# Shaping a nanobody against a Streptomyces DUF732 protein

The surface this nanobody covers is built from helices. It belongs to a DUF732 domain-containing protein from Streptomyces, and it mixes small hydrophobic side chains with polar and charged ones.

Target sequence: PKPSAAAPVKPATGNGIPSPDAGQQATLVRALRAVEPALVTKEDRAVSRARDVCTDIKGGKDAATVQRNARSRFEGGTVPSLTDDQAANIVTAVRSSFCG

Starting nanobody: QVQLVESGGGSVQAGGSLRLSCAASGNTSSIFTYGWFRQAPGKEREGVAALADILDLTYYADSVKGRFTVSLDNAKNTVYLQMNSLKPEDTALYYCAASQNLLAVSRNYERLFEYWGQGTQVTVSA

All structures and binding changes here are computed rather than measured, reflecting how a structure prediction model rates each variant's interface. Residues are numbered sequentially along each chain, with no antibody numbering scheme.

Every swap is made in the nanobody, and each variant is compared with the best design so far, called the baseline. The first baseline is the starting nanobody, which the model cannot place on the target with confidence.

## 1. L57K + Q100R

L57K + Q100R is expected to help. The nanobody now has a defined pose, in which R100 in CDR3 forms a salt bridge with target D85 and a backbone hydrogen bond to target N89. K57 in CDR2 only grazes target S96. The charge pair looks like the main gain, although neither swap is tested alone. Both enter the baseline.

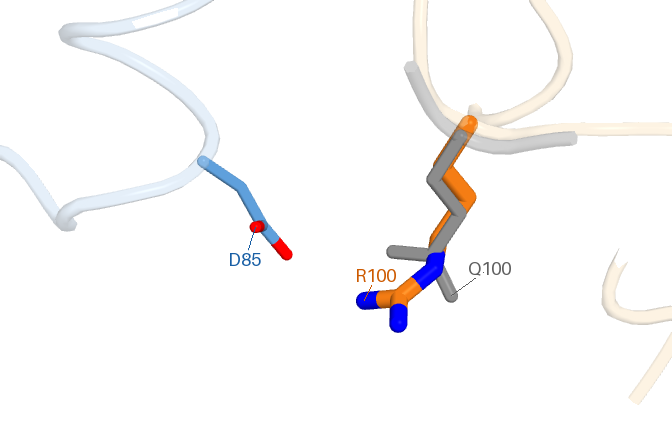
Q100R beside target D85, with the old side chain in gray, the new one in orange and the target in blue. The close-ups each come from a single predicted structure, whose polar contacts are dashed; the text counts only contacts that most of the models share.

## 2. N101R

N101R is predicted to stabilize the complex. The old CDR3 asparagine only brushes target N89, whereas arginine packs against target D85 and A88 and forms its own salt bridge with D85. Arginine offers a long stem for packing and a positive tip, which probably suits an alanine next to an acid. R101 is carried forward.

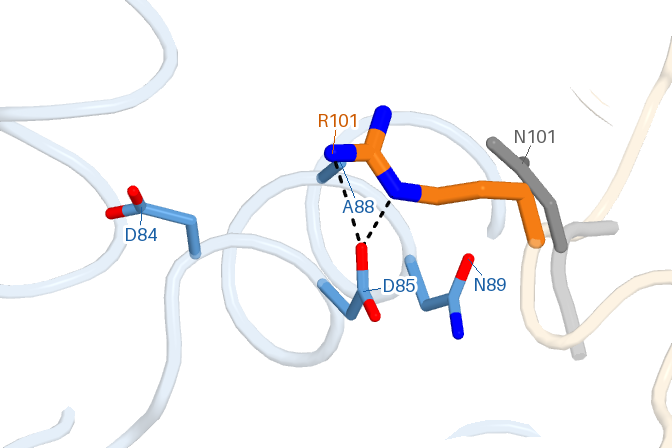
N101R with target D84, D85, A88 and N89.

## 3. F32H

F32H is computed to be strongly unfavorable. In the baseline, F32 in CDR1 rests on target A34 and V35; with histidine, the model no longer finds a reliable pose. The smaller, more polar ring is probably a poor partner for these hydrophobic side chains. F32 stays.

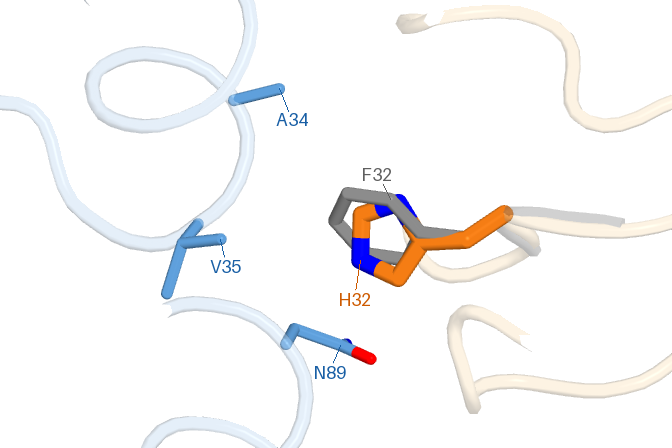
F32H overlaid on the baseline pose, near target A34, V35 and N89.

## 4. F32Y

F32Y is expected to hurt badly. Tyrosine keeps the ring that lies against target A34 and V35 and adds only a hydroxyl, yet the nanobody's placement becomes uncertain. The spot may lack either room or a hydrogen-bonding partner for that group. The swap is dropped.

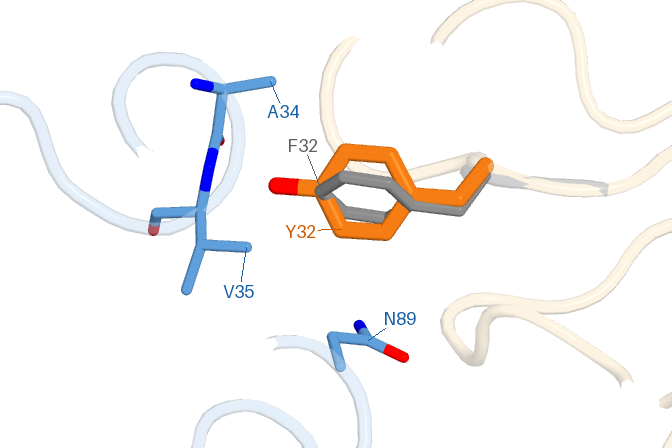
F32Y overlaid on the baseline pose, near target A34, V35 and N89.

## 5. L102P

With L102P, the nanobody is expected to be a much weaker binder. L102 in CDR3 packs against target N89 and T92 and makes a backbone hydrogen bond to N89, while the variant has no dependable pose. Proline restricts the backbone and lacks an amide hydrogen, so it may disrupt the loop's shape or its bonding. The baseline is unchanged.

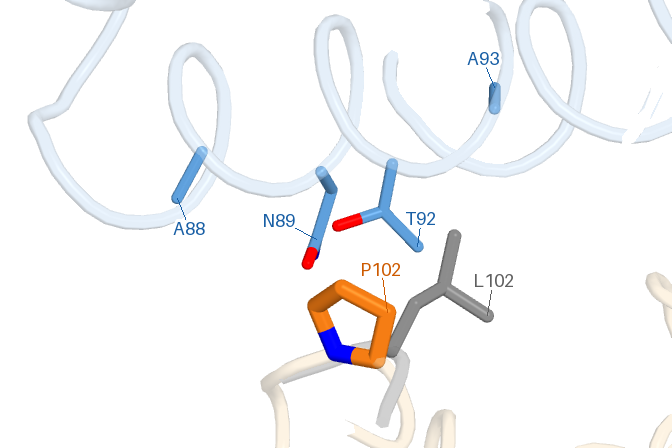
L102P laid onto the baseline pose, with target A88, N89, T92 and A93.

## 6. L55P + R101Q

L55P + R101Q is predicted to destabilize the complex severely. In the baseline, L55 in CDR2 leans on target S96, and R101 engages target D85 and A88. The variant cannot be placed reliably. Proline may distort CDR2, and neutral glutamine cannot form a salt bridge, so either could be responsible. Neither is kept.

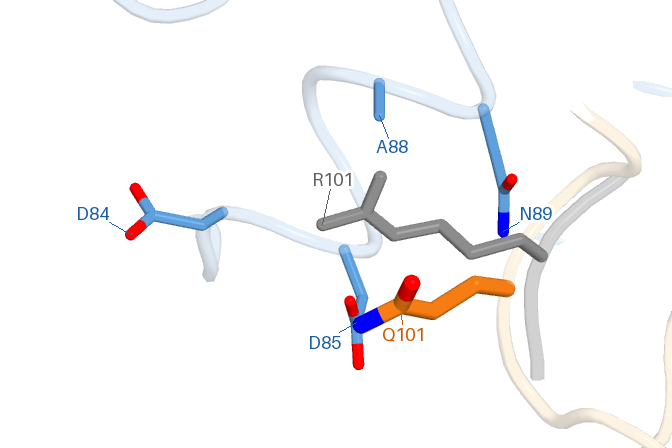
R101Q laid onto the baseline pose, with target D84, D85, A88 and N89.

## 7. I54N

I54N is computed to be highly unfavorable. I54 in CDR2 packs against target R30 and A34 and makes a backbone hydrogen bond to R30. Asparagine could in principle keep that bond, but no convincing pose emerges, which suggests that the nonpolar side chain matters. The swap is discarded.

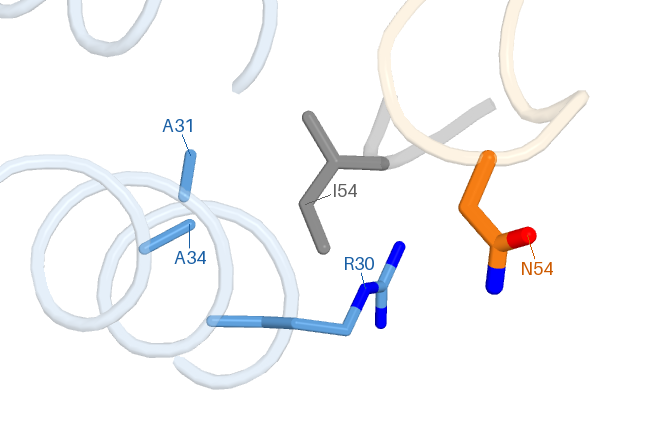
I54N overlaid on the baseline pose, near target R30, A31 and A34.

## 8. F32Y + D56Q

F32Y + D56Q is expected to give a far weaker binder. The pair alters the ring on target A34 and V35 and removes the CDR2 charge that pairs with target R30, leaving the pose unresolved. F32Y alone already causes a large predicted loss, so this says little about D56Q. The baseline stands.

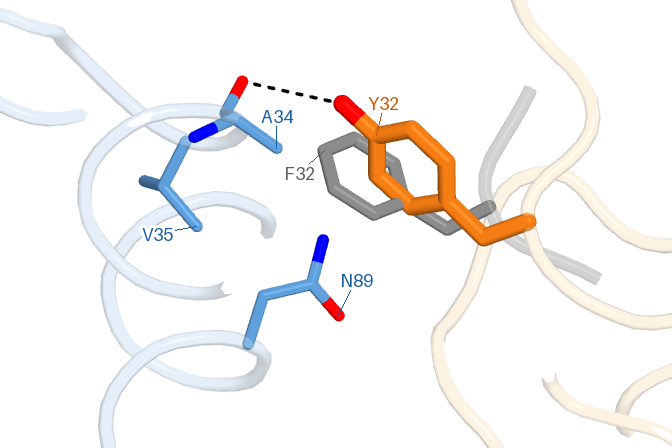
F32Y with target A34, V35 and N89.

## 9. L55F + L102R

L55F + L102R is expected to hurt a great deal. The baseline leucines meet target S96 (from position 55) and target N89 and T92 (from position 102), and with larger replacements the model cannot settle on a pose. Crowding by the ring or partial burial of the new charge could explain it. Both swaps are dropped.

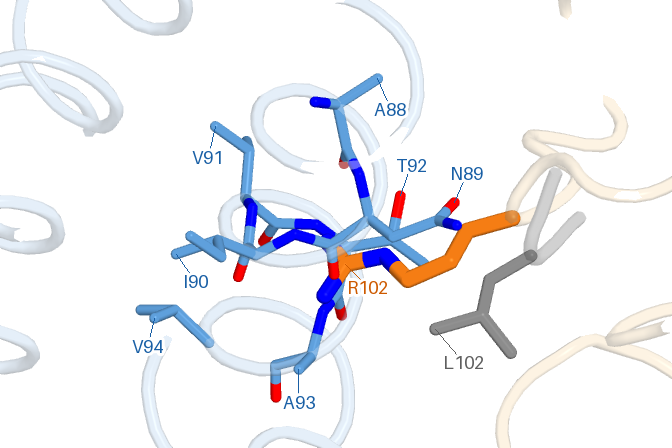
L102R laid onto the baseline pose, along target residues A88 to V94.

## 10. F32Q + I54L

F32Q + I54L is predicted to be sharply destabilizing. F32 and I54 together cover target R30, A34 and V35, and the variant has no trustworthy placement. Losing the ring fits the other results at position 32, though leucine's different branching may also contribute. Neither swap goes forward.

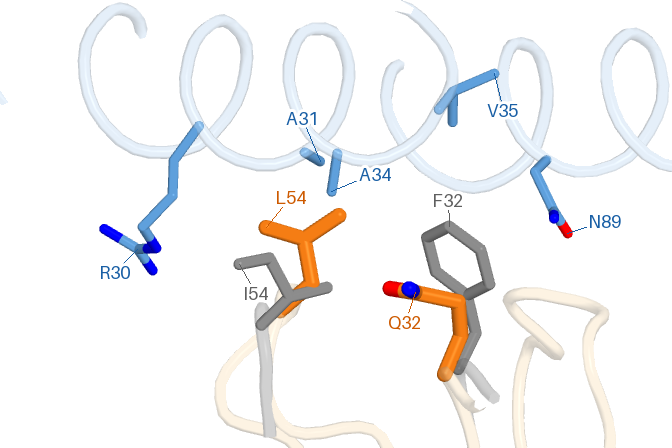
F32Q and I54L overlaid on the baseline pose, with target R30, A31, A34, V35 and N89.

## 11. D53P + I54V

D53P + I54V is computed to be favorable. V54 keeps the backbone hydrogen bond to target R30, while its packing shifts from target R30 and A34 to A31. Position 53 has no steady contact with the target before or after. Proline might hold CDR2 in a useful shape, but the contacts do not clearly explain the gain. The pair joins the baseline.

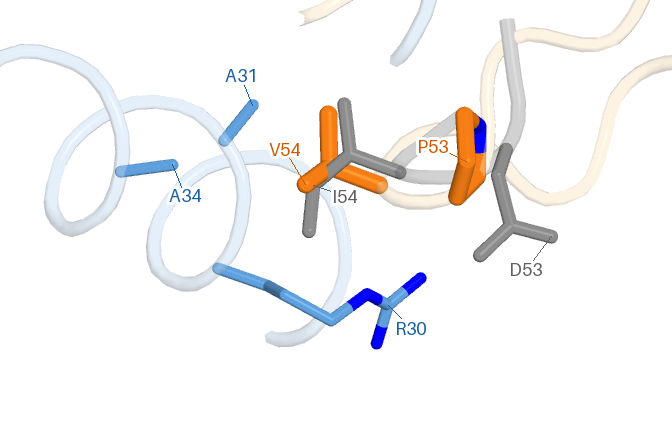
D53P and I54V with target R30, A31 and A34.

## 12. V54E

V54E is expected to weaken binding greatly. Valine sits against target A31, whereas glutamate leaves the nanobody without a credible pose. Burying a charge against alanine is usually costly, and together with I54N this suggests that position 54 needs a nonpolar side chain. V54 stays.

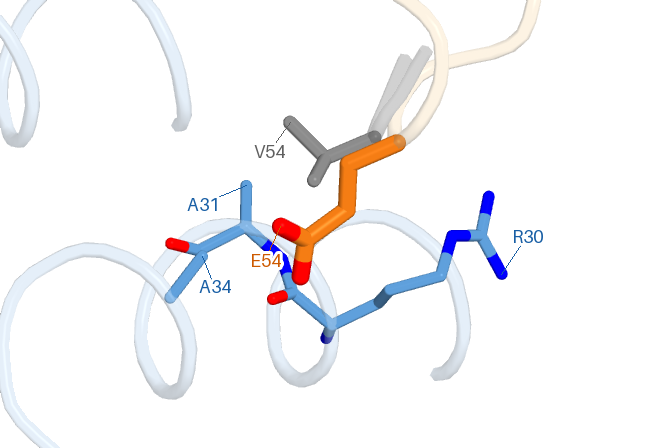
V54E laid onto the baseline pose, near target R30, A31 and A34.

## 13. V54I + R101L

V54I + R101L is predicted to destabilize the complex. Isoleucine touches more of the target than valine does, reaching R30 and A34 as well as A31. L101 still packs against target D85 but loses the salt bridge and the contact with target A88. The missing charge is the likelier cause, though the swaps are not separated. The baseline holds.

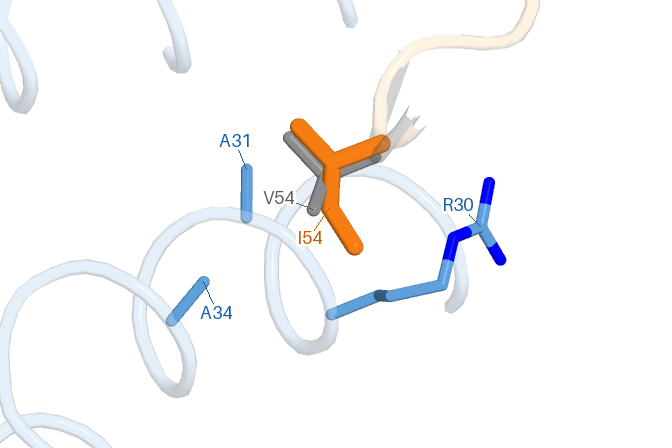
V54I with target R30, A31 and A34.

## 14. L102Q + A104I

L102Q + A104I is expected to hurt. Q102 keeps the backbone hydrogen bond to target N89 and the contact with T92, but gives up leucine's packing on N89 and A93. Nearby in CDR3, I104 reaches target T92, where alanine has no steady contact.

Elsewhere, nanobody F32, V54 and R100 gain packing on target N89, A34 and D85, respectively, while L55 loses its packing on target S96. New contacts evidently do not guarantee a better prediction, and neither swap is kept.

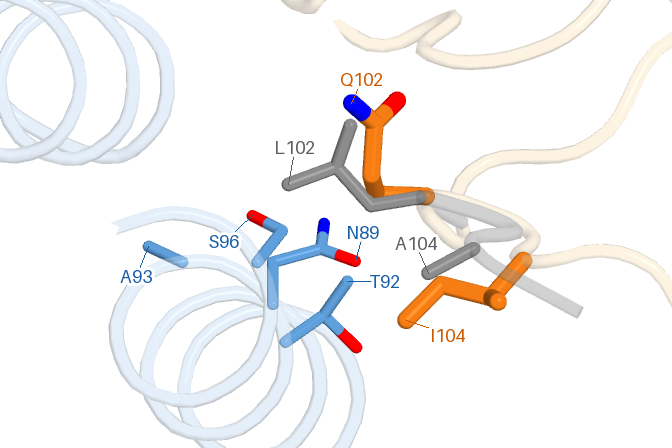
L102Q and A104I with target N89, T92, A93 and S96.

## 15. K57Q + L102Q

K57Q + L102Q is computed to be roughly neutral. Position 57 just skims target S96 with either side chain. Q102 loses the same packing as in variant 14, and nanobody F32, V54 and R100 make the same gains, but L55 stays on target S96. The comparison points to A104I as the likely problem in variant 14, unless K57Q offsets a cost here. The baseline is retained.

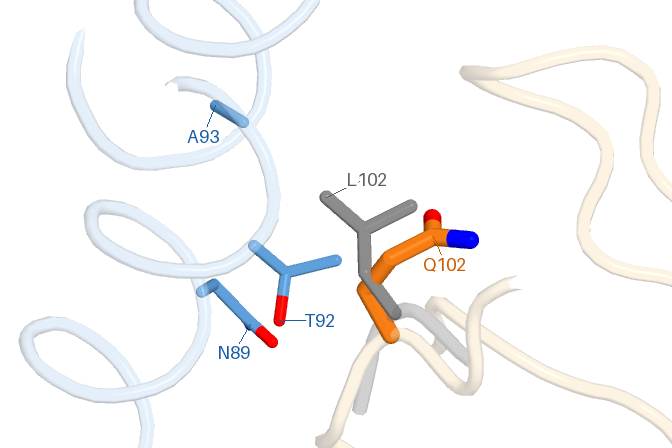
L102Q with target N89, T92 and A93.

## 16. D56Q

D56Q is expected to make little difference. Aspartate's salt bridge with target R30 gives way to glutamine packing on the same residue. That packing may compensate, or the bridge may be worth little, as is common for charge pairs exposed to water. D56 remains.

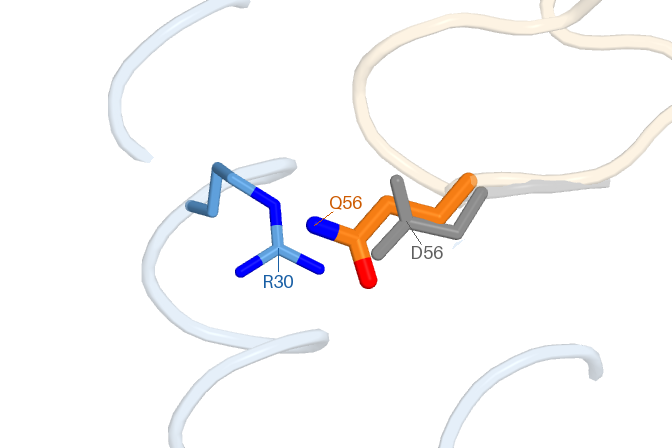
D56Q beside target R30.

## 17. L55I + L102Y

With L55I + L102Y, the nanobody is expected to be a stronger binder. Y102 keeps the backbone hydrogen bond to target N89 and the packing on N89 and T92. It leaves target A93 but reaches A31 and V35, and hydrogen bonds to the backbone of A31.

I55 trades leucine's packing on target S96 for glancing contacts with A31, T92 and S96, and nanobody V54 shifts from target A31 to R30 and A34. Tyrosine's span across two helical segments is a plausible source of the gain, although it is not tested alone. Both swaps enter the baseline.

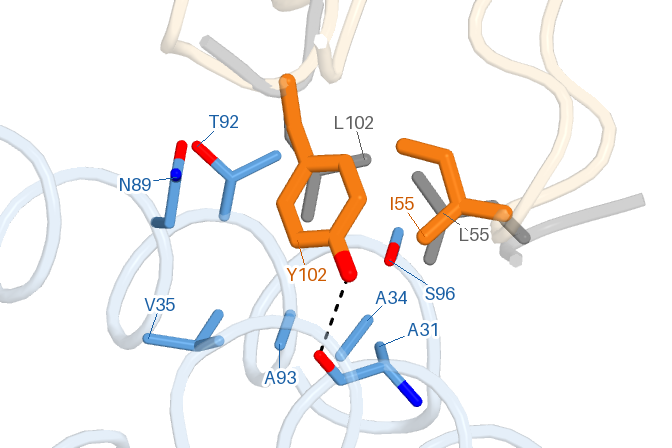
L55I and L102Y with target A31, A34, V35, N89, T92, A93 and S96.

## 18. I55M + Y102L

I55M + Y102L is computed to be unfavorable. Methionine spreads over target T27, A93, S96 and S97, and nanobody V54 regains target A31. L102 returns to target A93 but lacks tyrosine's packing on A31 and V35 and its hydrogen bond to A31. Broader contact at position 55 seems unable to replace those interactions, and the pair is dropped.

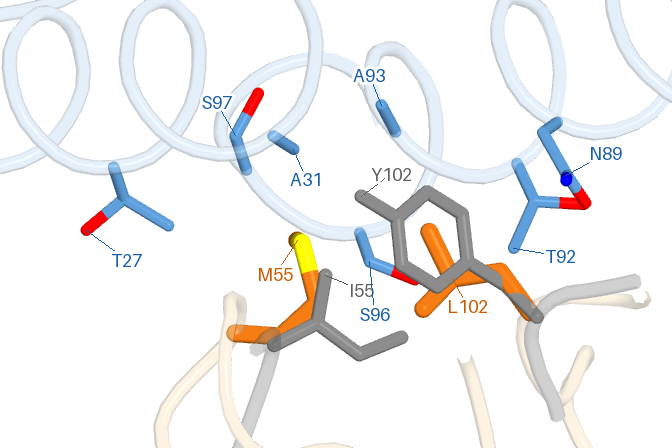
I55M and Y102L with target T27, A31, N89, T92, A93, S96 and S97.

## The final design

The best design is variant 17, which carries D53P + I54V + L55I + L57K + Q100R + N101R + L102Y. It is predicted to be a far stronger binder than the start, and its interface is modelled with confidence.

Final nanobody: QVQLVESGGGSVQAGGSLRLSCAASGNTSSIFTYGWFRQAPGKEREGVAALAPVIDKTYYADSVKGRFTVSLDNAKNTVYLQMNSLKPEDTALYYCAASRRYLAVSRNYERLFEYWGQGTQVTVSA

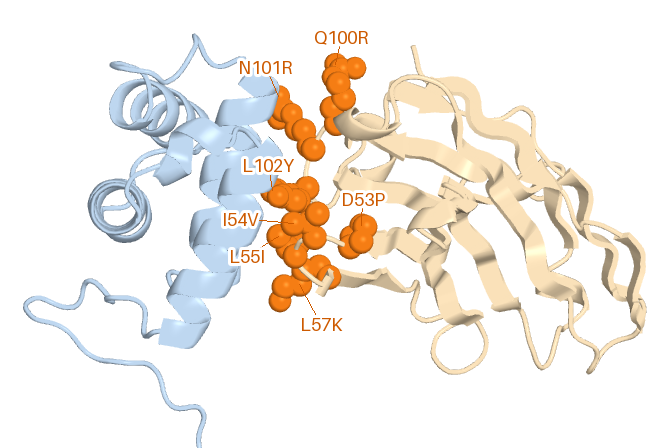
The final complex, with the target in pale blue, the nanobody in pale orange and the side chains that differ from the start as orange spheres.

## What this target wants from a binder

The predictions favor nonpolar cover for the target helix that carries R30, A31, A34 and V35. That means phenylalanine at nanobody position 32 and a branched hydrophobic residue at 54, best seen as valine alongside P53. Around target D85 they favor positive charge, supplied by R100 and R101, although nanobody E114 leaves a like charge close to that acid. At position 102, tyrosine, introduced with I55, links target A31 and V35 to N89 and T92. Backbone hydrogen bonds to target R30 and N89 complete the interface.

Nanobody positions 56 and 57 look more forgiving, since variants with glutamine there can fare about as well as their baseline. The predictions argue against even modest added polarity at 32, polar or charged residues at 54, and proline at 102. On the weaker evidence of paired swaps, they also discourage removing the charge at 101, placing arginine at 102, using proline or phenylalanine at 55, and adding bulk at 104.